Biochemist: The target is a bacterial protein with a CdiI immunity domain, and the binder is a nanobody.

Target sequence: MTPVEIEDLRQFFGAYFHQDWCLDANEPDQIVQQYLSEGRSLKELTRLALLIEKYAELMDDDSALERALFSDLWCYYMPSADGLAAHAWLRHVASLLKATK

Starting nanobody: QVQLQESGGGLVQPGGSLRLSCAASGSTSNIVMMGWYRQDPGKGRELVALIFDNGKAIYAGSVKGRFTISRDNAKNTVYLEMSSLKPEDTAVYYCNAFKPPSEDYMEEFWGQGTQVTVSS

Backbone model:
Amino acid sequence: MTPVEIEDLRQFFGAYFHQDWCLDANEPDQIVQQYLSEGRSLKELTRLALLIEKYAELMDDDSALERALFSDLWCYYMPSADGLAAHAWLRHVASLLKATK
Amino acid sequence: QVQLQESGGGLVQPGGSLRLSCAASGSTSNIVMMGWYRQDPGKGRELVALIFDNGKAIYAGSVKGRFTISRDNAKNTVYLEMSSLKPEDTAVYYCNAFKPPSEDYMEEFWGQGTQVTVSS
Repeated sequence: MTPVEIEDLRQFFGAYFHQDWCLDANEPDQIVQQYLSEGRSLKELTRLALLIEKYAELMDDDSALERALFSDLWCYYMPSADGLAAHAWLRHVASLLKATK
Repeated sequence: QVQLQESGGGLVQPGGSLRLSCAASGSTSNIVMMGWYRQDPGKGRELVALIFDNGKAIYAGSVKGRFTISRDNAKNTVYLEMSSLKPEDTAVYYCNAFKPPSEDYMEEFWGQGTQVTVSS
């Protein structure tokens, strides 16, 4: 992925799933809903969802992908602590971003 | 560079307890996260517990309530107190750490592993 694509993912994951994200929400889905509530365009949401899907395909191993979310994207949420595979969580987030009605 | 050295592994009976230690040496002043993963032969590494530099701890569901992670910043050491050990806790336990990079990505470090065996 390009540096611009990584920066766009960081603007989402690093900013919203920051070190203290649990002060803003009880569950990760509430963070995604907060992002959605901030007046995002359909084009913006579609692009982010596609970047998330592209990023998830870079690695086959869920544990490696979870560590990469932290190391590359500065995401402090660890899906495995909730019993979720990182690929499944990322597909879920992408589906939420695409479900604009 | 960061070097991670695990200790405290061994053989224990079911229901027993162990304390793992991981000492970090080298350029350790800005380690933002340390923790433990475990691995069975032929499988990927599984999260056990993590602790961030602000003291927040995260646990895998399978160990929650039985394991406690703690960090001594003065010694650059992380501990894993394991209690109520089960045969399924048998694995090689790896210490893991991250530093902020001088560039875009955090640097990841691993220890060499310590064997924990839970068996009668």

Where does it sit?

Structural biologist: On a largely helical surface that includes target R67, F70 and S71, beside loop residues such as W74, Y76 and M78. Every structure and binding effect here is computed, not measured. Numbering runs sequentially along each chain, without an antibody scheme.

Biochemist: Every swap is in the nanobody, and each mutant is compared with the baseline, the best design so far. Is N54Y/F98Y predicted to compromise recognition?

Structural biologist: Yes, it is. In the baseline, CDR2's N54 grazes target Q19 and D20, while CDR3's F98 rests against target F70 and S71. The mutant has no reliable pose. An added hydroxyl at 98 or a bulky ring at 54 could be responsible.

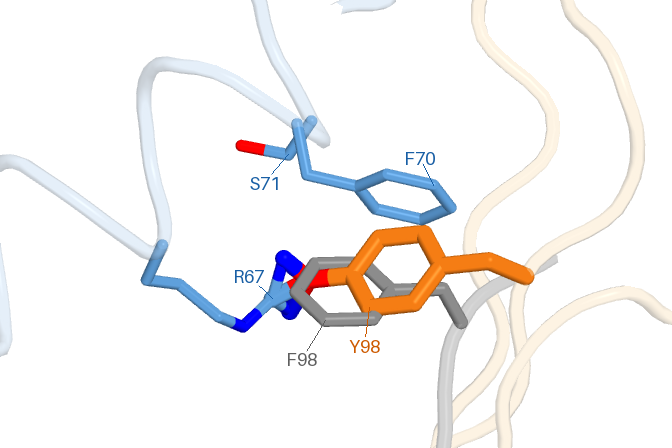
F98Y near target R67, F70 and S71, with the old side chain gray, the new one orange and target residues blue. Each close-up shows one of several predicted models, with close polar atoms joined by dashes; the text follows the consensus of the predictions, so the two can differ.

Biochemist: Is the nanobody expected to be a worse binder after I58T/N96D?

Structural biologist: Yes, it is expected to bind worse. I58 in CDR2 lies against target M78, and N96 in CDR3 only brushes target R67. Threonine may suit the greasy methionine less well, and aspartate adds a charge, but the mutant's placement is too uncertain to tell which matters.

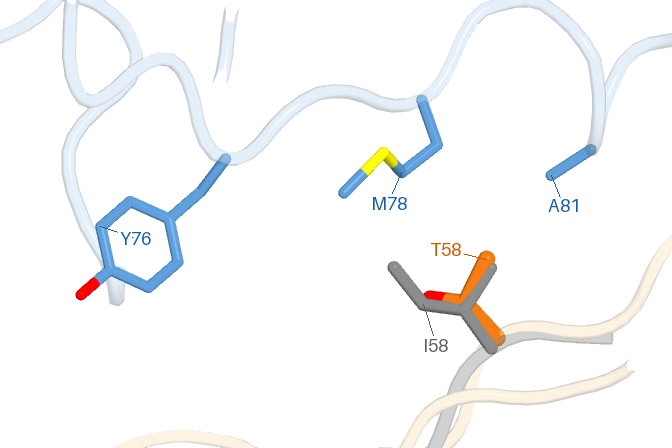
I58T near target Y76, M78 and A81.

Biochemist: What's the predicted binding outcome of V32L/F98V?

Structural biologist: A reduction, again without a dependable pose. V32 in CDR1 and F98 both lean on target F70. Enlarging one and shrinking the other keeps both hydrophobic, so I suspect shape matters around that ring.

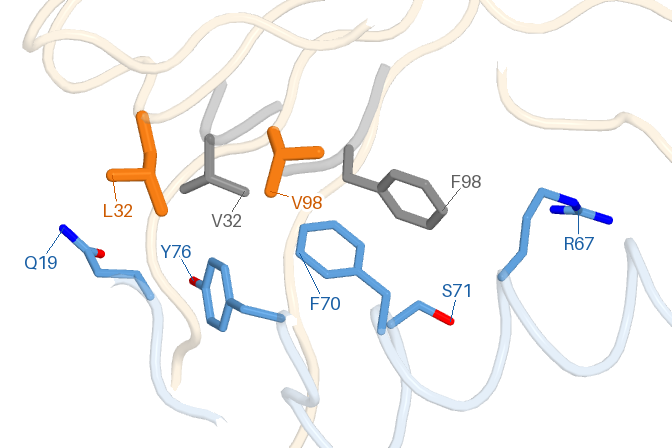
V32L/F98V near target Q19, R67, F70, S71 and Y76.

Biochemist: Does the model have it binding better with K56R/D104P?

Structural biologist: Yes, better, and this becomes the baseline. K56 in CDR2 only skims target Q19 and C22, whereas arginine settles against C22. In CDR3, D104 has a salt bridge and a backbone hydrogen bond to target R10, and proline keeps no stable contact. Arginine's broad, flat tip may help, or proline may stiffen the loop. Either way, the pair can do without that salt bridge.

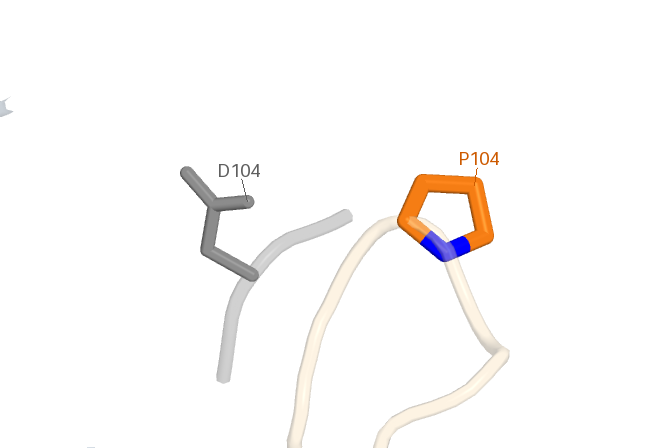
D104P, with the old binder laid onto the new pose and no target residue close enough to draw.

Biochemist: Does F98L compromise recognition in the predictions?

Structural biologist: Yes, severely. In this baseline F98 touches target R67 as well as F70 and S71, and with leucine no convincing pose emerges. Since the swap comes alone, the loss belongs to this position. Leucine is hydrophobic too, so the flat aromatic face is probably what fits there.

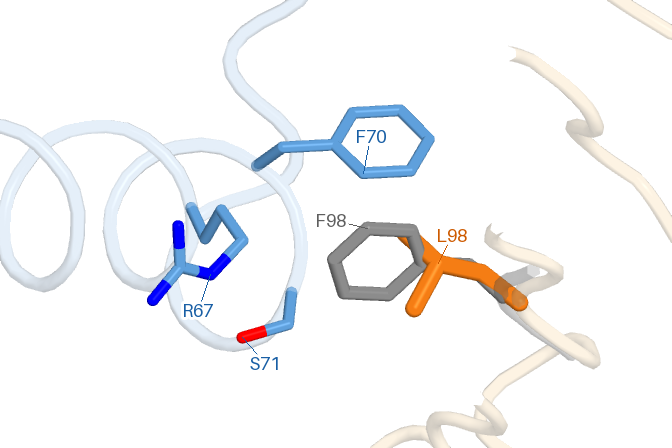
F98L near target R67, F70 and S71.

Biochemist: Is it a worse binder after R56W/F98E?

Structural biologist: Yes, far worse by prediction, and it cannot be placed reliably. Tryptophan replaces the arginine lying against target C22, while glutamate puts a charge where a ring meets target F70. Having target R67 nearby evidently doesn't rescue the pair. Position 98 could explain the whole drop, so we learn little about 56.

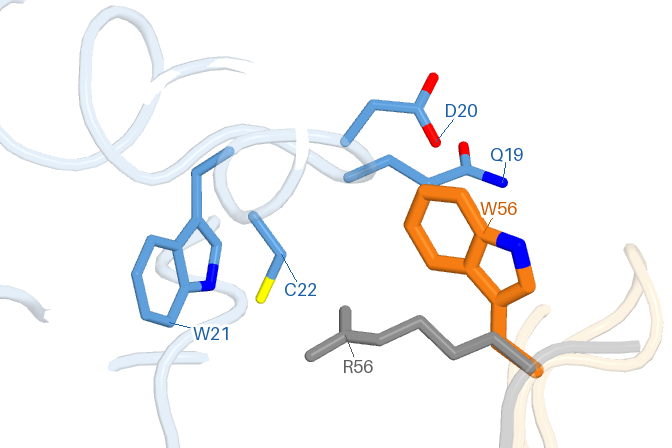
R56W near target Q19, D20, W21 and C22, with the mutant laid onto the earlier design's pose.

Biochemist: What's the computed outcome of V32D/F52W?

Structural biologist: A reduction in binding. V32 sits against target F70, whereas aspartate hydrogen-bonds to target Y76. F52 in CDR2 touches both those rings, but tryptophan keeps only Y76. Both positions therefore let go of F70, and I infer that the new hydrogen bond doesn't repay the lost nonpolar contact.

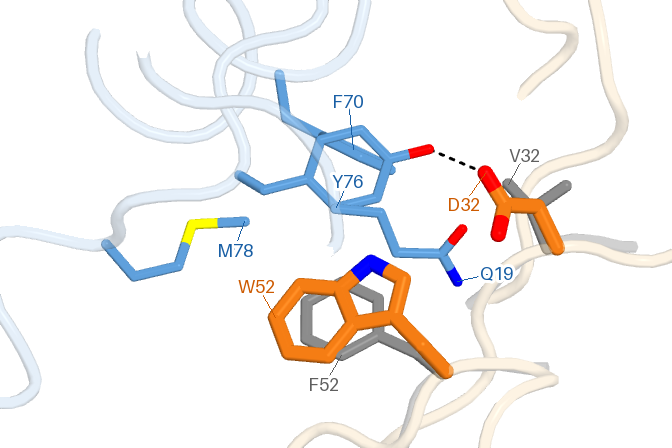
V32D/F52W near target Q19, F70, Y76 and M78.

Biochemist: Is binding predicted to be better with V32F?

Structural biologist: No, far worse. Valine nestles against target F70, and phenylalanine leaves no trustworthy pose. Aromatic rings often pair well, but there is probably too little room here. A need for something small and nonpolar would also fit the leucine and aspartate mutants.

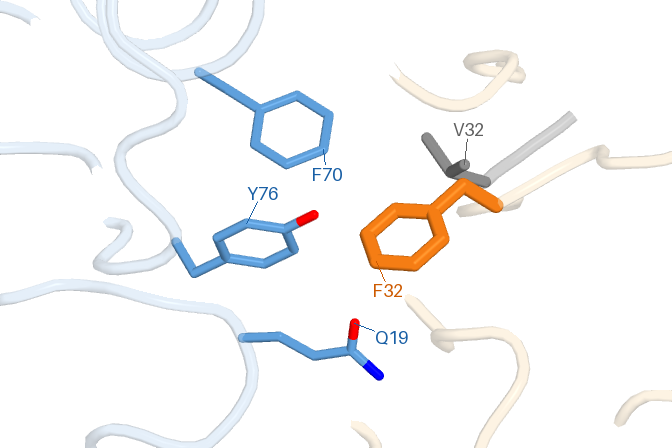
V32F near target Q19, F70 and Y76.

Biochemist: Does P104L compromise recognition?

Structural biologist: No, predicted recognition improves, and this is the new baseline, with R56 retained. P104 has no lasting contact, while L104 regains a backbone hydrogen bond to target R10. Because that bond uses the main chain, it needs no acidic side chain. Leucine may let the loop adopt a shape that proline restricts.

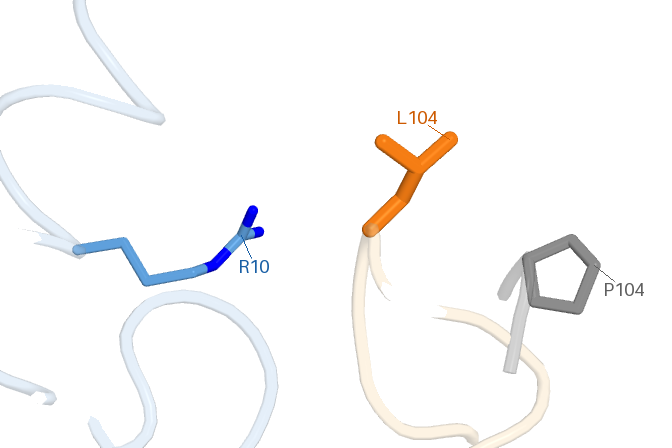
P104L near target R10, with the old binder laid onto the new pose.

Biochemist: Is the modelled binder worse after L104F/M106L?

Structural biologist: Yes, it binds worse in the model. F104 keeps the backbone bond to target R10. Further along CDR3, L106 lies against target F70, S71 and W74 and bonds backbone to backbone with S71, just as methionine does. The contacts don't explain the loss, and neither swap is tested alone.

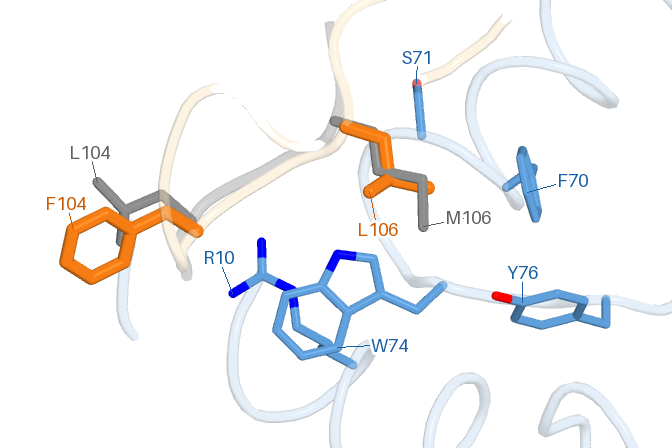
L104F/M106L near target R10, F70, S71, W74 and Y76.

Biochemist: What's the expected binding outcome of L50D/F98L/Y105I?

Structural biologist: A large reduction, with no credible pose. Aspartate puts a charge where CDR2's L50 meets target M78, and leucine again removes the ring facing target R67, F70 and S71. Y105 in CDR3 makes only glancing contact with target R10, S71 and D72. F98L alone is very damaging in the earlier baseline, so the other swaps can't be judged.

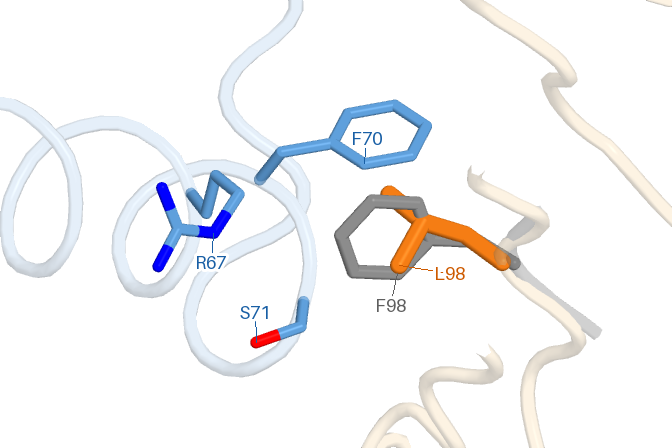
F98L near target R67, F70 and S71, with the mutant laid onto the earlier design's pose.

Biochemist: Does it bind better with A57P/P100R?

Structural biologist: No, about the same in the predictions, so the baseline stays. Position 57 in CDR2 makes no steady contact either way. In CDR3, arginine reaches target W74, which P100 does not. Meanwhile the backbone bonds from L104 to target R10 and from M106 to target S71 disappear, so gains and losses may cancel.

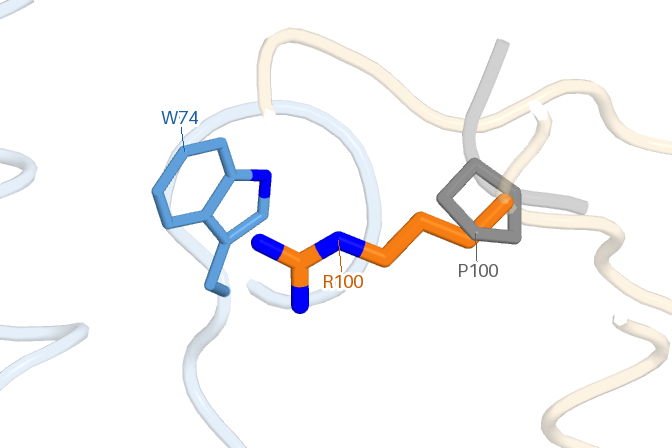
P100R near target W74.

Biochemist: Is I58V/P100R/P101I expected to compromise recognition?

Structural biologist: No, it is expected to improve it, and all three swaps enter the baseline. Valine keeps isoleucine's contact with target M78. Neither proline engages the target; R100 now just brushes target W74, and I101 stays clear. L104 takes up contact with W74, while M106 loses both that contact and its backbone bond to target S71. Removing neighbouring prolines may let CDR3 resettle, but no single swap can take the credit.

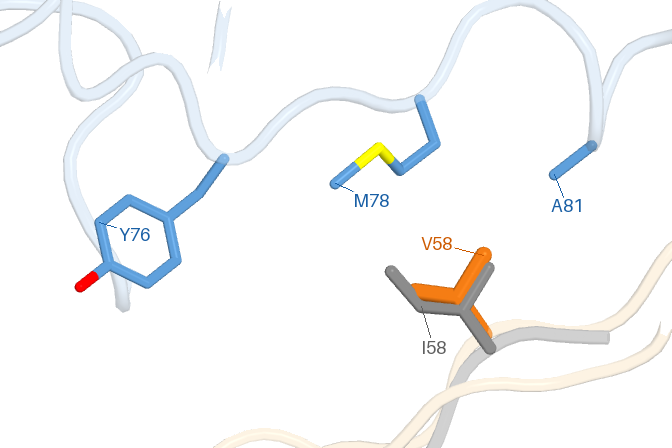
I58V near target Y76, M78 and A81.

Biochemist: Is it a worse binder after S102T?

Structural biologist: No, predicted binding is about the same, and serine stays. Neither side chain at this CDR3 position holds on to the target, so the extra methyl group presumably has nothing to press against.

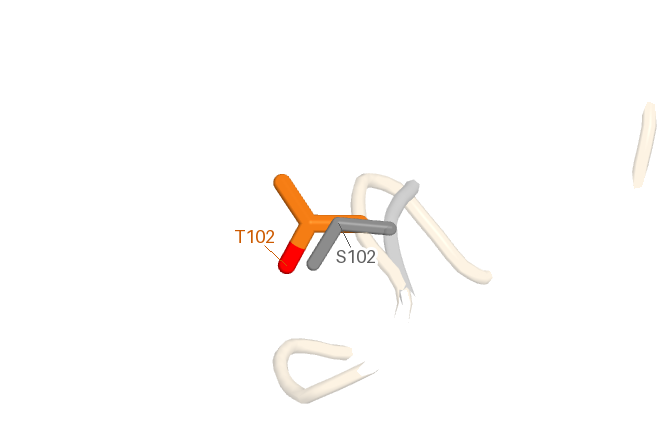
S102T, with no target residue close enough to draw.

Biochemist: What's the binding outcome of M34T/Y105E?

Structural biologist: No meaningful shift is predicted, and neither swap is kept. M34 in CDR1 and Y105 have no persistent target contact in this baseline, and nor do their replacements. That probably explains why even a new charge makes so little difference.

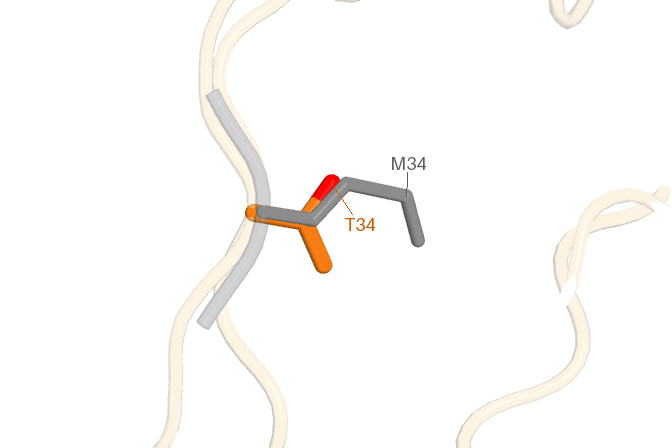
M34T, with no target residue close enough to draw.

Biochemist: Does the nanobody bind better with L50W?

Structural biologist: No, it is computed to bind worse. Leucine touches target M78, while tryptophan spreads across target R67, F70 and M78, and the nanobody's L47 also meets M78. The added contacts don't account for a loss, though the big ring may crowd a surface that already fits.

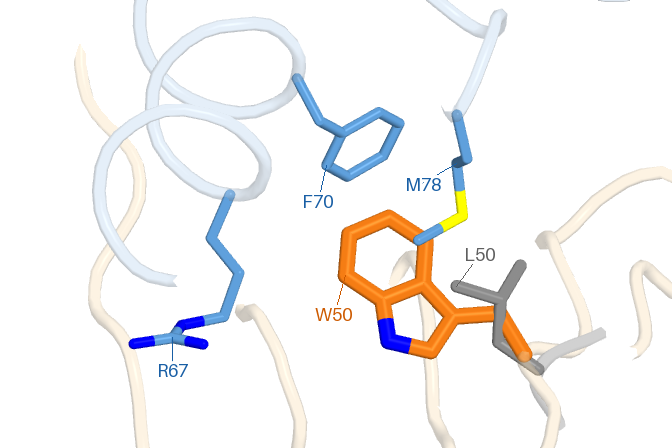
L50W near target R67, F70 and M78.

Biochemist: Which design is best overall?

Structural biologist: The one carrying K56R/I58V/P100R/P101I/D104L relative to the start. It is predicted to bind far better than the starting nanobody, with a confidently modelled interface.

Its sequence: QVQLQESGGGLVQPGGSLRLSCAASGSTSNIVMMGWYRQDPGKGRELVALIFDNGRAVYAGSVKGRFTISRDNAKNTVYLEMSSLKPEDTAVYYCNAFKRISELYMEEFWGQGTQVTVSS

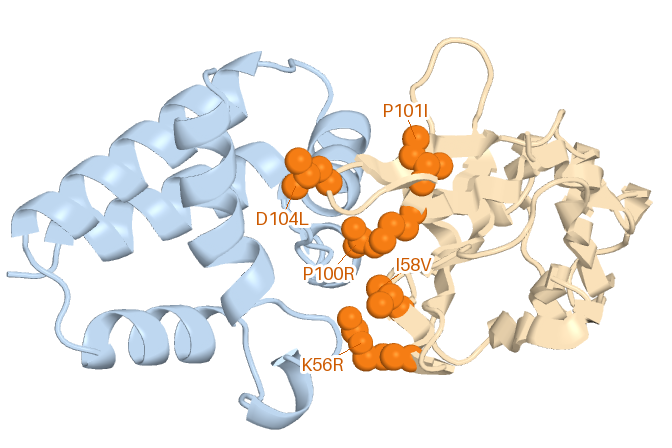
The final complex, with the target pale blue, the binder pale orange and side chains that differ from the start as orange spheres.

Biochemist: So what does this target want from a binder?

Structural biologist: The predictions favor a close nonpolar fit around target F70, supplied by the nanobody's V32, M33, F52, F98 and M106. The clearest preferences are phenylalanine at 98 and a small side chain at 32. Target M78 takes moderate-sized hydrophobic partners in L50 and V58, along with F52, which also meets target Y76.

Around that core, the nanobody's R56 lies against target C22 and hydrogen-bonds to the backbone of target Q19 and Y76, while N54 bonds to target D20. Leucine is favored over proline at 104, where it has a backbone bond to target R10 and, in the final design, touches target W74. Target R67 forms a salt bridge with the nanobody's E108 and is flanked by Y37 and W110, and the nanobody's R45 makes a backbone bond to target S63, though no mutant tests those positions.

The predictions argue against replacing F98, putting large rings at 32 or 50, or trading contact with target F70 for a polar bond. They also caution against choosing a swap just because it touches more of the target.